# Variants of a minibinder against CyaY

The target is the iron donor protein CyaY from Rhodospirillales.

Target sequence: MAQDDTDFRNRAEHCLAFWLDVFEESEGFDELELIDGVLQAETEDGRTFVLNRHNPLRQVWLSSPVSGAHHYAFDGERDGWFSTRGGEAMTARLVADLAAVGIEVGENV

Starting binder sequence: NNYDRGSSPEDVERIRRLLLEMEEIVERYGSEELREVLEEIKKNPGLTVLNAEQSREFILDEAENQ

In silico complex, binder last:
């Protein structure tokens, strides 16, 4: 197994597990699950966030009901996930979109 | 083809159709850069229906914005 694929898979699973935990603590979601690399979170008013592992491009993808589709690659120098278009951090986008739907998340995101 | 591994027959057929659609888009409207992306998608042995659906939307958007 190639080391790059293993590193990607481990980092992506860690990322999804981290956001699952953050979303669980927020208590803002009626449905929340992480299955087979797909984190799906539905708000009380029926809006859905999807954060998933995209194996072919070694990325994590966000479908936001606020801002649409975003694609993130891991940057080892900054130790985080950053948009392939323009370099916005995944955390910054998610915090902003969650606030737009009335969900506050912890200070340690 | 490795992308049919571990999927239901319905999922396998859906992935196959999505890949054909992406191929047509790239052939008609794509660039060399977009061709390289499609080839990475096609060779992935764990391609899921979700990954294929997302990839099709991505490829279409890229071809339209070219």
């Amino acid at each position: 197994m190639a080391q790059d694929d293993t590193d990607f898979r481990n980092r992506a699973e860690h990322c999804l597990a981290f956001w699952l935990d953050v979303f669980e603590e927020s208590e803002g979601f009626d449905e929340l699950e992480l299955i087979d690399g797909v984190l799906q979170a539905e708000t009380e008013d029926g809006r859905t966030f999807v954060l998933n592992r995209h194996n072919p491009l070694r990325q994590v993808w966000l479908s936001s009901p606020v801002s649409g589709a975003h694609h993130y690659a891991f940057d080892g120098e900054r130790d985080g996930w950053f948009s392939t278009r323009g370099g916005e951090a995944m955390t910054a986008r998610l915090v902003a979109d969650l606030a737009a739907v009335g969900i506050e998340v912890g200070e340690n995101v | 083809n490795n992308y049919d591994r571990g999927s239901s027959p319905e999922d396998v057929e859906r992935i196959r159709r999505l890949l054909l659609e992406m191929e047509e888009i790239v052939e008609r409207y794509g660039s060399e850069e977009l061709r390289e992306v499609l080839e990475e998608i096609k060779k992935n042995p764990g391609l899921t229906v979700l990954n294929a659906e997302q990839s099709r939307e991505f490829i279409l958007d890229e071809a339209e914005n070219q």

All structures and binding effects described here are inferred by computation, not observed in experiments.

1. In which direction do p.Asn44His and p.Asn51Arg shift the binder's affinity for the target? Downward; predicted affinity drops. Binder position 44 lies in a loop and position 51 in helix 3. Neither the starting design nor this variant can be placed reliably on the target, so contacts cannot explain the drop. The starting design remains the reference, the best design so far.

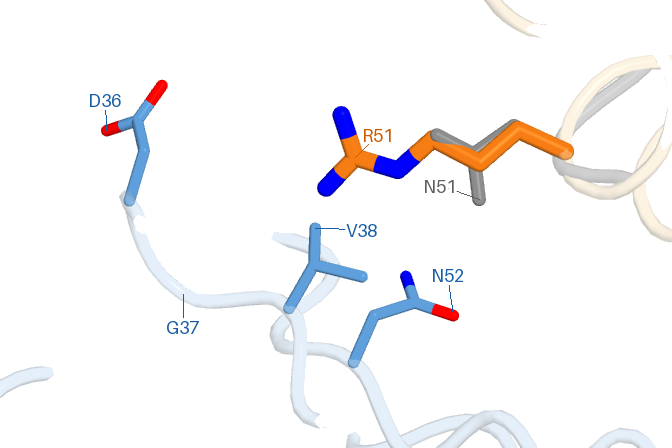
Binder substitution p.Asn51Arg, with the old binder overlaid on the new pose, shows the old side chain in gray, the new in orange, and target Asp36, Val38 and Asn52 in blue. Throughout, dashed lines are the polar contacts of just the one model drawn; some don't hold up in repeat predictions, and the text doesn't count them.

2. Will the target be bound less tightly after p.Arg5Glu and p.Asn51Glu? No, about equally tightly, by prediction. Both substitutions make the binder more negative, one in the opening loop and one in helix 3. The binding arrangement remains uncertain, and neither is kept.

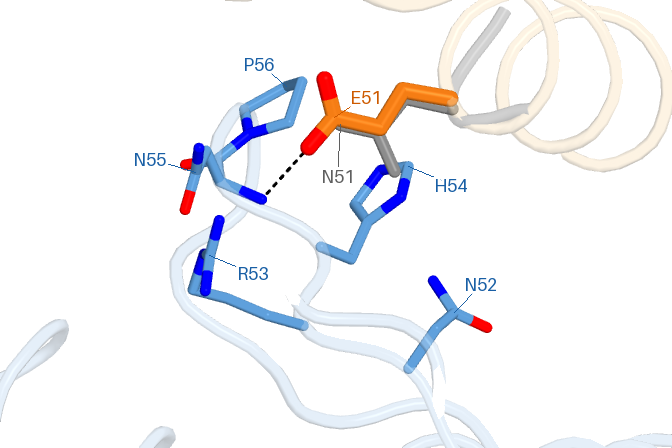
Binder substitution p.Asn51Glu is shown with target residues Asn52 through Pro56.

3. What is the binding outcome of p.Asn51Glu with p.Phe58Tyr, both in helix 3? No meaningful shift is predicted. This time contacts can be read: binder Glu51 hydrogen-bonds to the backbone of target Asn55 and rests against target Pro56, while binder Tyr58 meets target Trp61 and His71. Plausible contacts alone do not make a better design, and the reference stays.

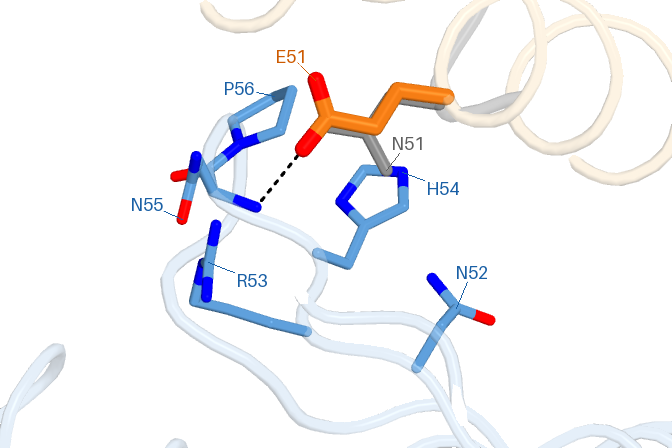
Binder substitution p.Asn51Glu appears beside the target stretch from Asn52 to Pro56.

4. Keep or toss p.Glu40Lys with p.Asn44Glu? Keep; predicted binding improves greatly, and this variant becomes the reference. In the binder's loop, Glu44 forms a salt bridge with target Arg58 and lies against target Asn55 and Pro56. Binder Lys40, in helix 2, only grazes target Pro56 and Leu57. The charge pair, which neutral asparagine cannot form, is a likely contributor, but this variant does not separate the two substitutions.

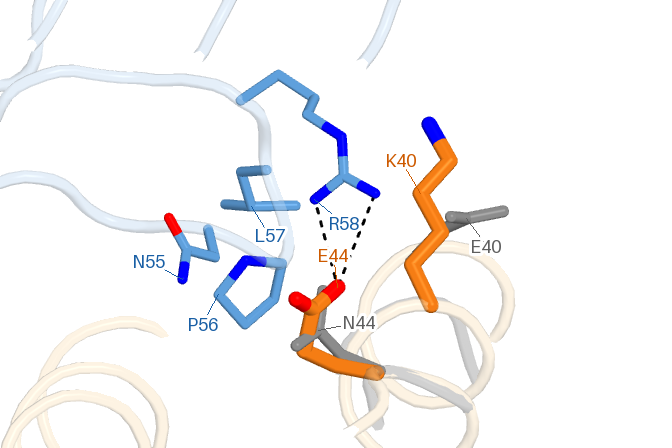
Binder substitutions p.Asn44Glu and p.Glu40Lys are shown with target Asn55, Pro56, Leu57 and Arg58.

5. Does binding survive p.Phe58Leu intact? Yes, and it is predicted to improve, so Leu58 joins the reference. Binder Phe58 touches target Leu57, Trp61 and His71, whereas leucine keeps only Trp61. Elsewhere, binder Glu44 gains a salt bridge with target Arg9. The smaller hydrophobic side chain may let the binder settle more comfortably, even though it touches less itself.

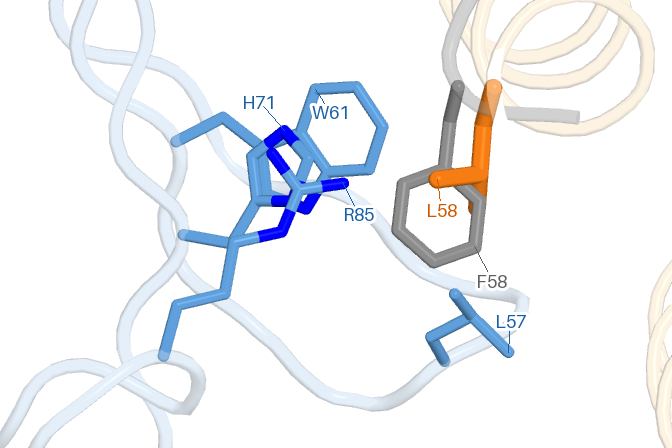
Binder substitution p.Phe58Leu is shown with target Leu57, Trp61, His71 and Arg85.

6. Which way does p.Leu58Gly move affinity? Downward; computed affinity falls steeply, and the binder no longer has a dependable placement. Glycine has no side chain to lay against target Trp61, and its flexibility may also loosen helix 3. The reference keeps Leu58.

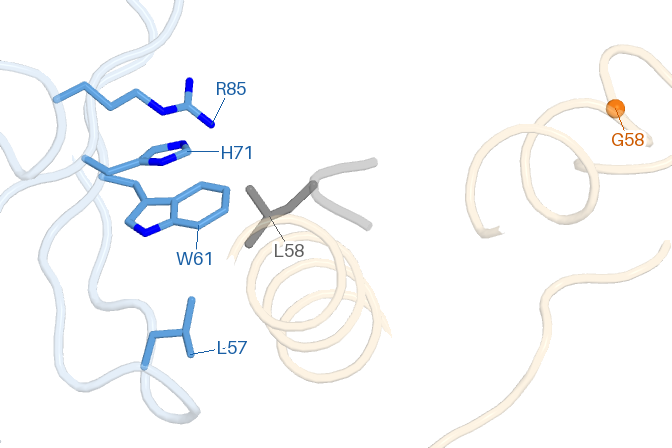
Binder substitution p.Leu58Gly is overlaid on the earlier pose, near target Leu57, Trp61, His71 and Arg85.

7. Will the target be held less tightly after p.Gln54Tyr? Yes, far less tightly, according to the prediction. From helix 3, binder Gln54 hydrogen-bonds to target Asn52 and His54 and leans on target Trp61. With tyrosine, no clear complex emerges. Its bulky ring probably cannot reproduce the bonding geometry of the slender amide, and glutamine stays.

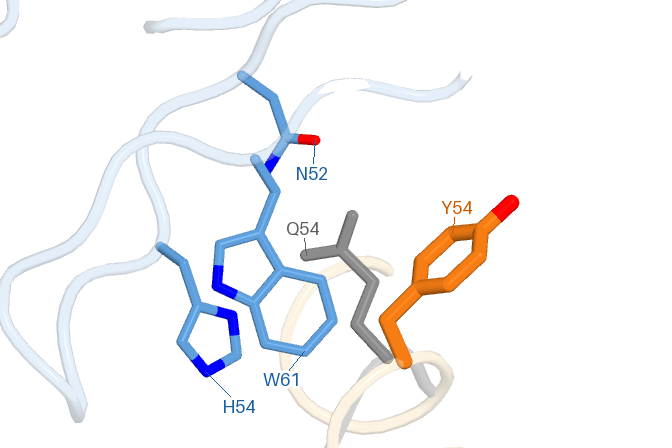
Binder substitution p.Gln54Tyr is overlaid on the earlier pose, near target Asn52, His54 and Trp61.

8. What happens to binding with p.Asn2Trp and p.Leu58Ser? A large predicted reduction, with no reliable placement, so both are dropped. Binder Asn2, in the opening loop, has no lasting contact to lose, while binder Leu58 sits against target Trp61. Small, polar serine probably covers that ring poorly, echoing the glycine result, although the added tryptophan may also matter.

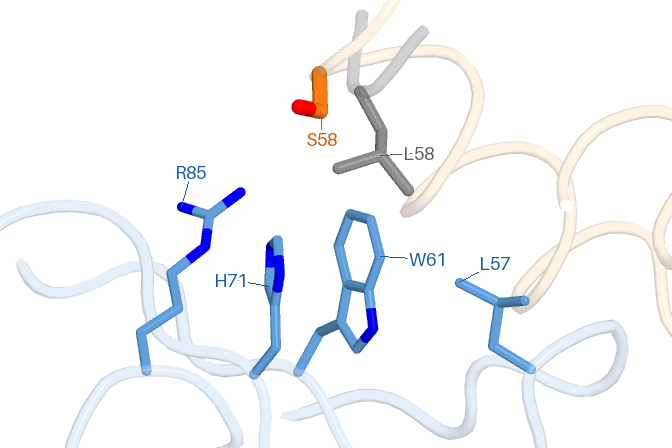
Binder substitution p.Leu58Ser is overlaid on the earlier pose, near target Leu57, Trp61, His71 and Arg85.

9. Should p.Glu44Gln with p.Asn51His be kept or tossed? Tossed; modelled binding worsens sharply. In the reference, binder Glu44 pairs with target Arg9 and Arg58, and binder Asn51 hydrogen-bonds to the backbone of target Arg53 and Asn55. The variant sits differently, its Gln44 brushing target Val38 and Asn52 and its His51 resting on target Val50. Losing either the charge or the backbone bonds could explain the move.

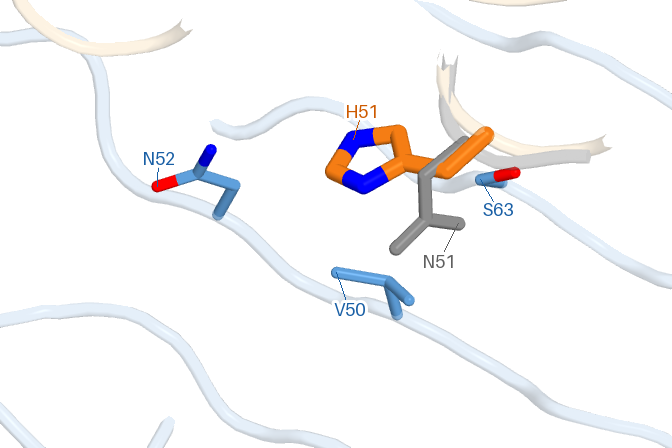
Binder substitution p.Asn51His is shown with target Val50, Asn52 and Ser63, the old binder overlaid on the new pose.

10. Does binding come through p.Leu50Ile and p.Glu62Asp intact? No, it is predicted to weaken greatly, and neither helix 3 substitution is kept. Binder Leu50 nestles against target Val38 and Asn52, which isoleucine hardly reaches. Binder Glu62 forms a salt bridge with target Arg85, which the shorter aspartate only skims. The bridge from binder Glu44 to target Arg9 also disappears. Shape and reach seem to matter even when chemical class is preserved.

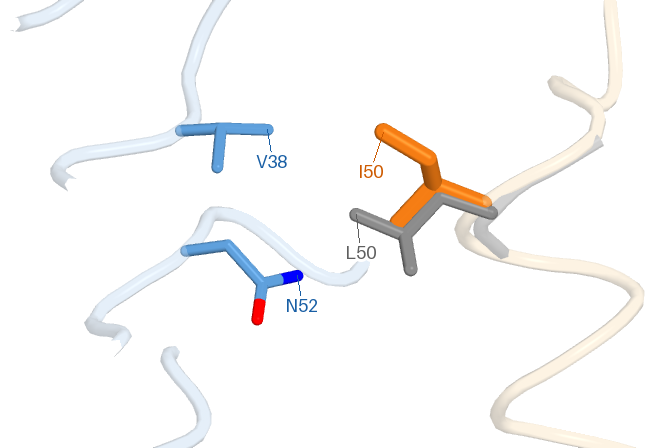
Binder substitution p.Leu50Ile is shown with target Val38 and Asn52.

11. In which direction do p.Leu58Tyr and p.Asp61Pro push affinity? Downward; expected affinity drops a long way, and the reference stands. In it, Leu58 contacts target Trp61 and Asp61 just reaches target Arg85, but the variant's placement is unresolved. Proline may disrupt helix 3. Tyrosine cannot be singled out for blame, particularly as it does fit against target Trp61 in variant 3.

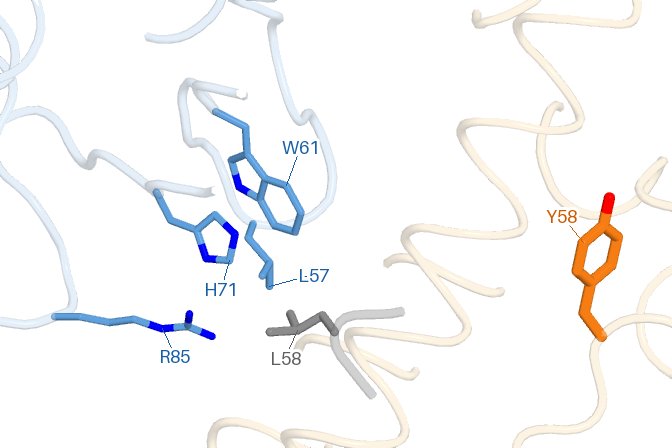
Binder substitution p.Leu58Tyr is overlaid on the earlier pose, near target Leu57, Trp61, His71 and Arg85.

12. Will the target be bound less tightly after p.Glu44Leu and p.Ser55Thr? Yes, much less tightly in the model, which finds no trustworthy arrangement. Leucine cannot replace the salt bridges from binder Glu44 to target Arg9 and Arg58. In helix 3, threonine's extra methyl group may disturb the hydrogen bond that binder Ser55 makes with target His54. Either could be responsible, and both are discarded.

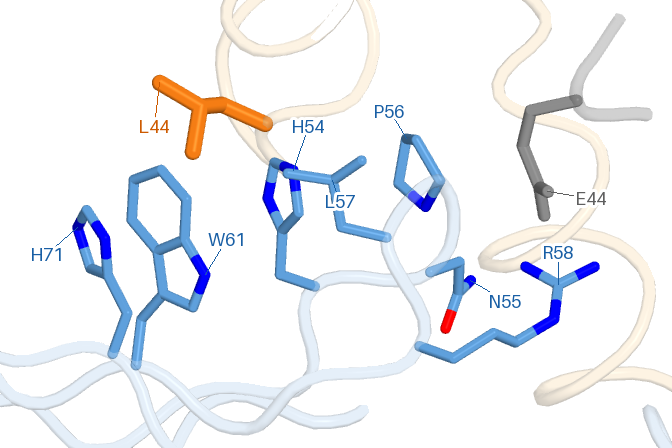
Binder substitution p.Glu44Leu is overlaid on the earlier pose, with target residues including Asn55, Pro56 and Arg58.

13. What is the binding outcome of p.Asn2Phe with p.Leu58Glu? A severe predicted reduction, leaving the reference unchanged. The variant has no settled position on the target. Since binder Asn2 makes no stable contact, the likelier cause is putting a charge where binder Leu58 meets the ring of target Trp61, though the two effects are not separated.

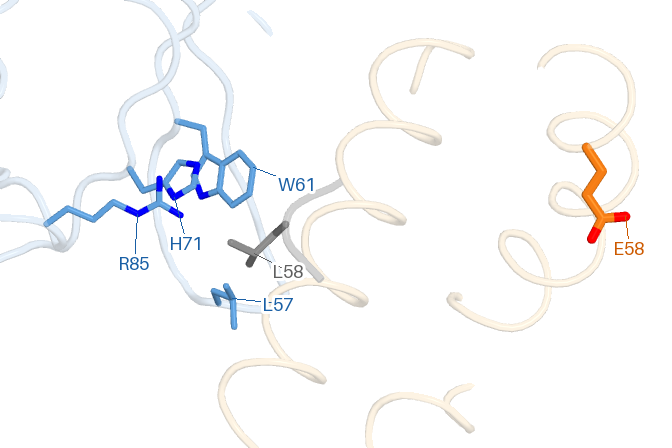
Binder substitution p.Leu58Glu is overlaid on the earlier pose, near target Leu57, Trp61, His71 and Arg85.

14. Keep or toss the loop substitutions p.Asp4Glu and p.Glu44Tyr? Toss; predicted binding is far worse, and the complex becomes ill-defined. Binder Asp4 has no persistent partner on the target, and glutamate preserves its charge. Suspicion therefore falls mainly on binder Tyr44, which offers bulk but no negative charge to target Arg9 and Arg58.

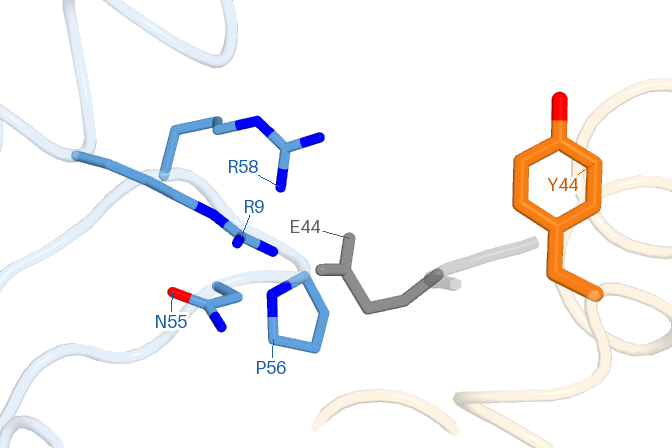
Binder substitution p.Glu44Tyr is overlaid on the earlier pose, near target Arg9, Asn55, Pro56 and Arg58.

15. Does binding survive p.Asn2Pro and p.Asn51Met intact? No, computed binding weakens greatly, and neither is kept. Binder position 2 has no regular contact before or after. Binder Met51 touches target Asn55 but lacks asparagine's hydrogen bonds to the target backbone. Binder Glu44 also trades its salt bridge with target Arg58 for a hydrogen bond to target Asn55. This suggests that the short amide at binder position 51 helps align the surrounding interface.

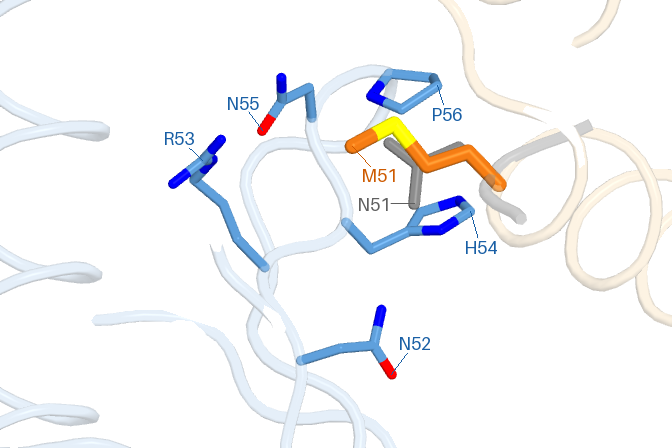
Binder substitution p.Asn51Met is shown with target residues Asn52 through Pro56.

16. Which way does p.Glu44Lys shift affinity? Downward; predicted affinity plunges, and no convincing placement remains. A positive side chain replaces the negative one that pairs with target Arg9 and Arg58, presumably turning attraction into repulsion. Because the substitution comes alone, it directly supports the importance of binder Glu44, which stays.

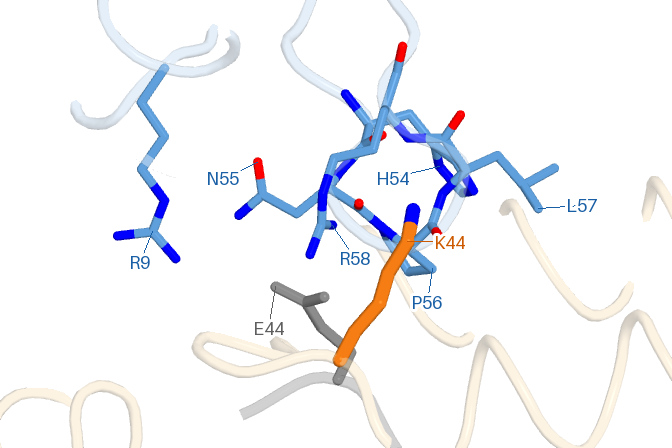
Binder substitution p.Glu44Lys is overlaid on the earlier pose, with target residues including Arg9, Asn55, Pro56 and Arg58.

17. Will the target be held less tightly after p.Asn1Met? No, the expected strength is about the same. At the tip of the binder's opening loop, neither asparagine nor methionine engages the target consistently, which probably explains the indifference. The reference retains Asn1.

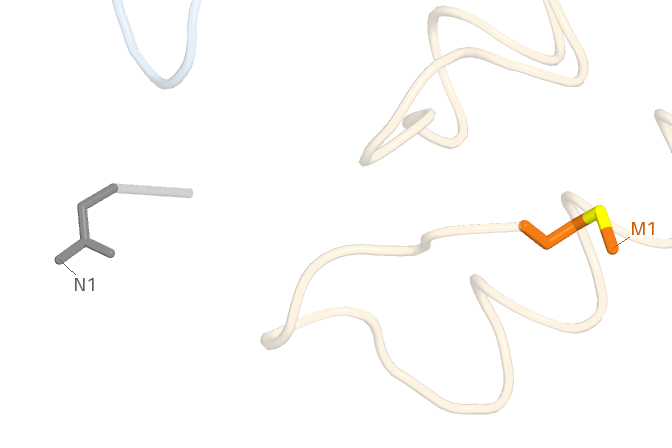
Binder substitution p.Asn1Met is shown with the old binder overlaid on the new pose and no target residue near enough to draw.

18. What do p.Tyr3Gln and p.Ile41Val do to binding? They bring a predicted improvement, and both enter the reference. Binder position 3, in the opening loop, has no sustained target contact in either form. In helix 2, binder Val41 rests on target Pro56 just as isoleucine does. The contacts do not explain the gain, and neither substitution can be credited alone.

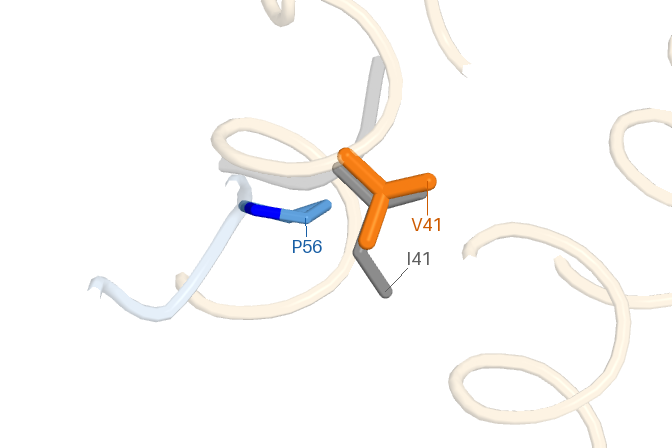
Binder substitution p.Ile41Val is shown with target Pro56.

Variant 18 is the best design overall, carrying p.Tyr3Gln, p.Glu40Lys, p.Ile41Val, p.Asn44Glu and p.Phe58Leu. It is predicted to bind far better than the starting design, through a confidently modelled interface.

Final binder sequence: NNQDRGSSPEDVERIRRLLLEMEEIVERYGSEELREVLEKVKKEPGLTVLNAEQSRELILDEAENQ

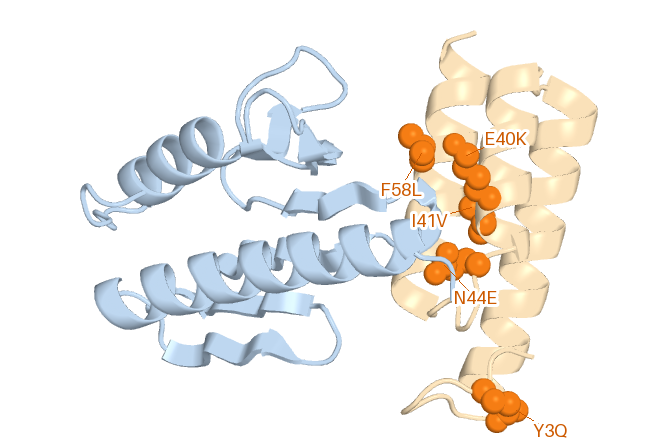
The whole final complex shows the target in pale blue and the binder in pale orange, with side chains that differ from the start as orange spheres.

What, then, does this target want from a binder? The predictions favor glutamate at binder position 44, lying against target Asn55 and Pro56 and pairing with target Arg58. They also favor amides in helix 3: binder Asn51 to bond with the backbone of target Arg53 and Asn55, and binder Gln54 to bond with target Asn52 and His54. Binder position 58 does best with a medium-sized hydrophobic side chain against target Trp61, leucine outranking both phenylalanine and glycine.

Paired substitutions give less direct support to binder Leu50 against target Val38 and Asn52, binder Ser55 bonding to target His54, binder Glu62 reaching target Arg85, and binder Val41 on target Pro56. In the final model, binder Arg5 also pairs with target Asp36 and binder Val37 contacts target Leu57, though no variant isolates their worth.

The predictions argue most directly against lysine at binder position 44, tyrosine at 54 and glycine at 58. With less certainty, they discourage uncharged residues at 44, replacing the amide at 51, serine or glutamate at 58, proline within helix 3, and seemingly mild swaps that alter shape or reach at 50, 55 and 62.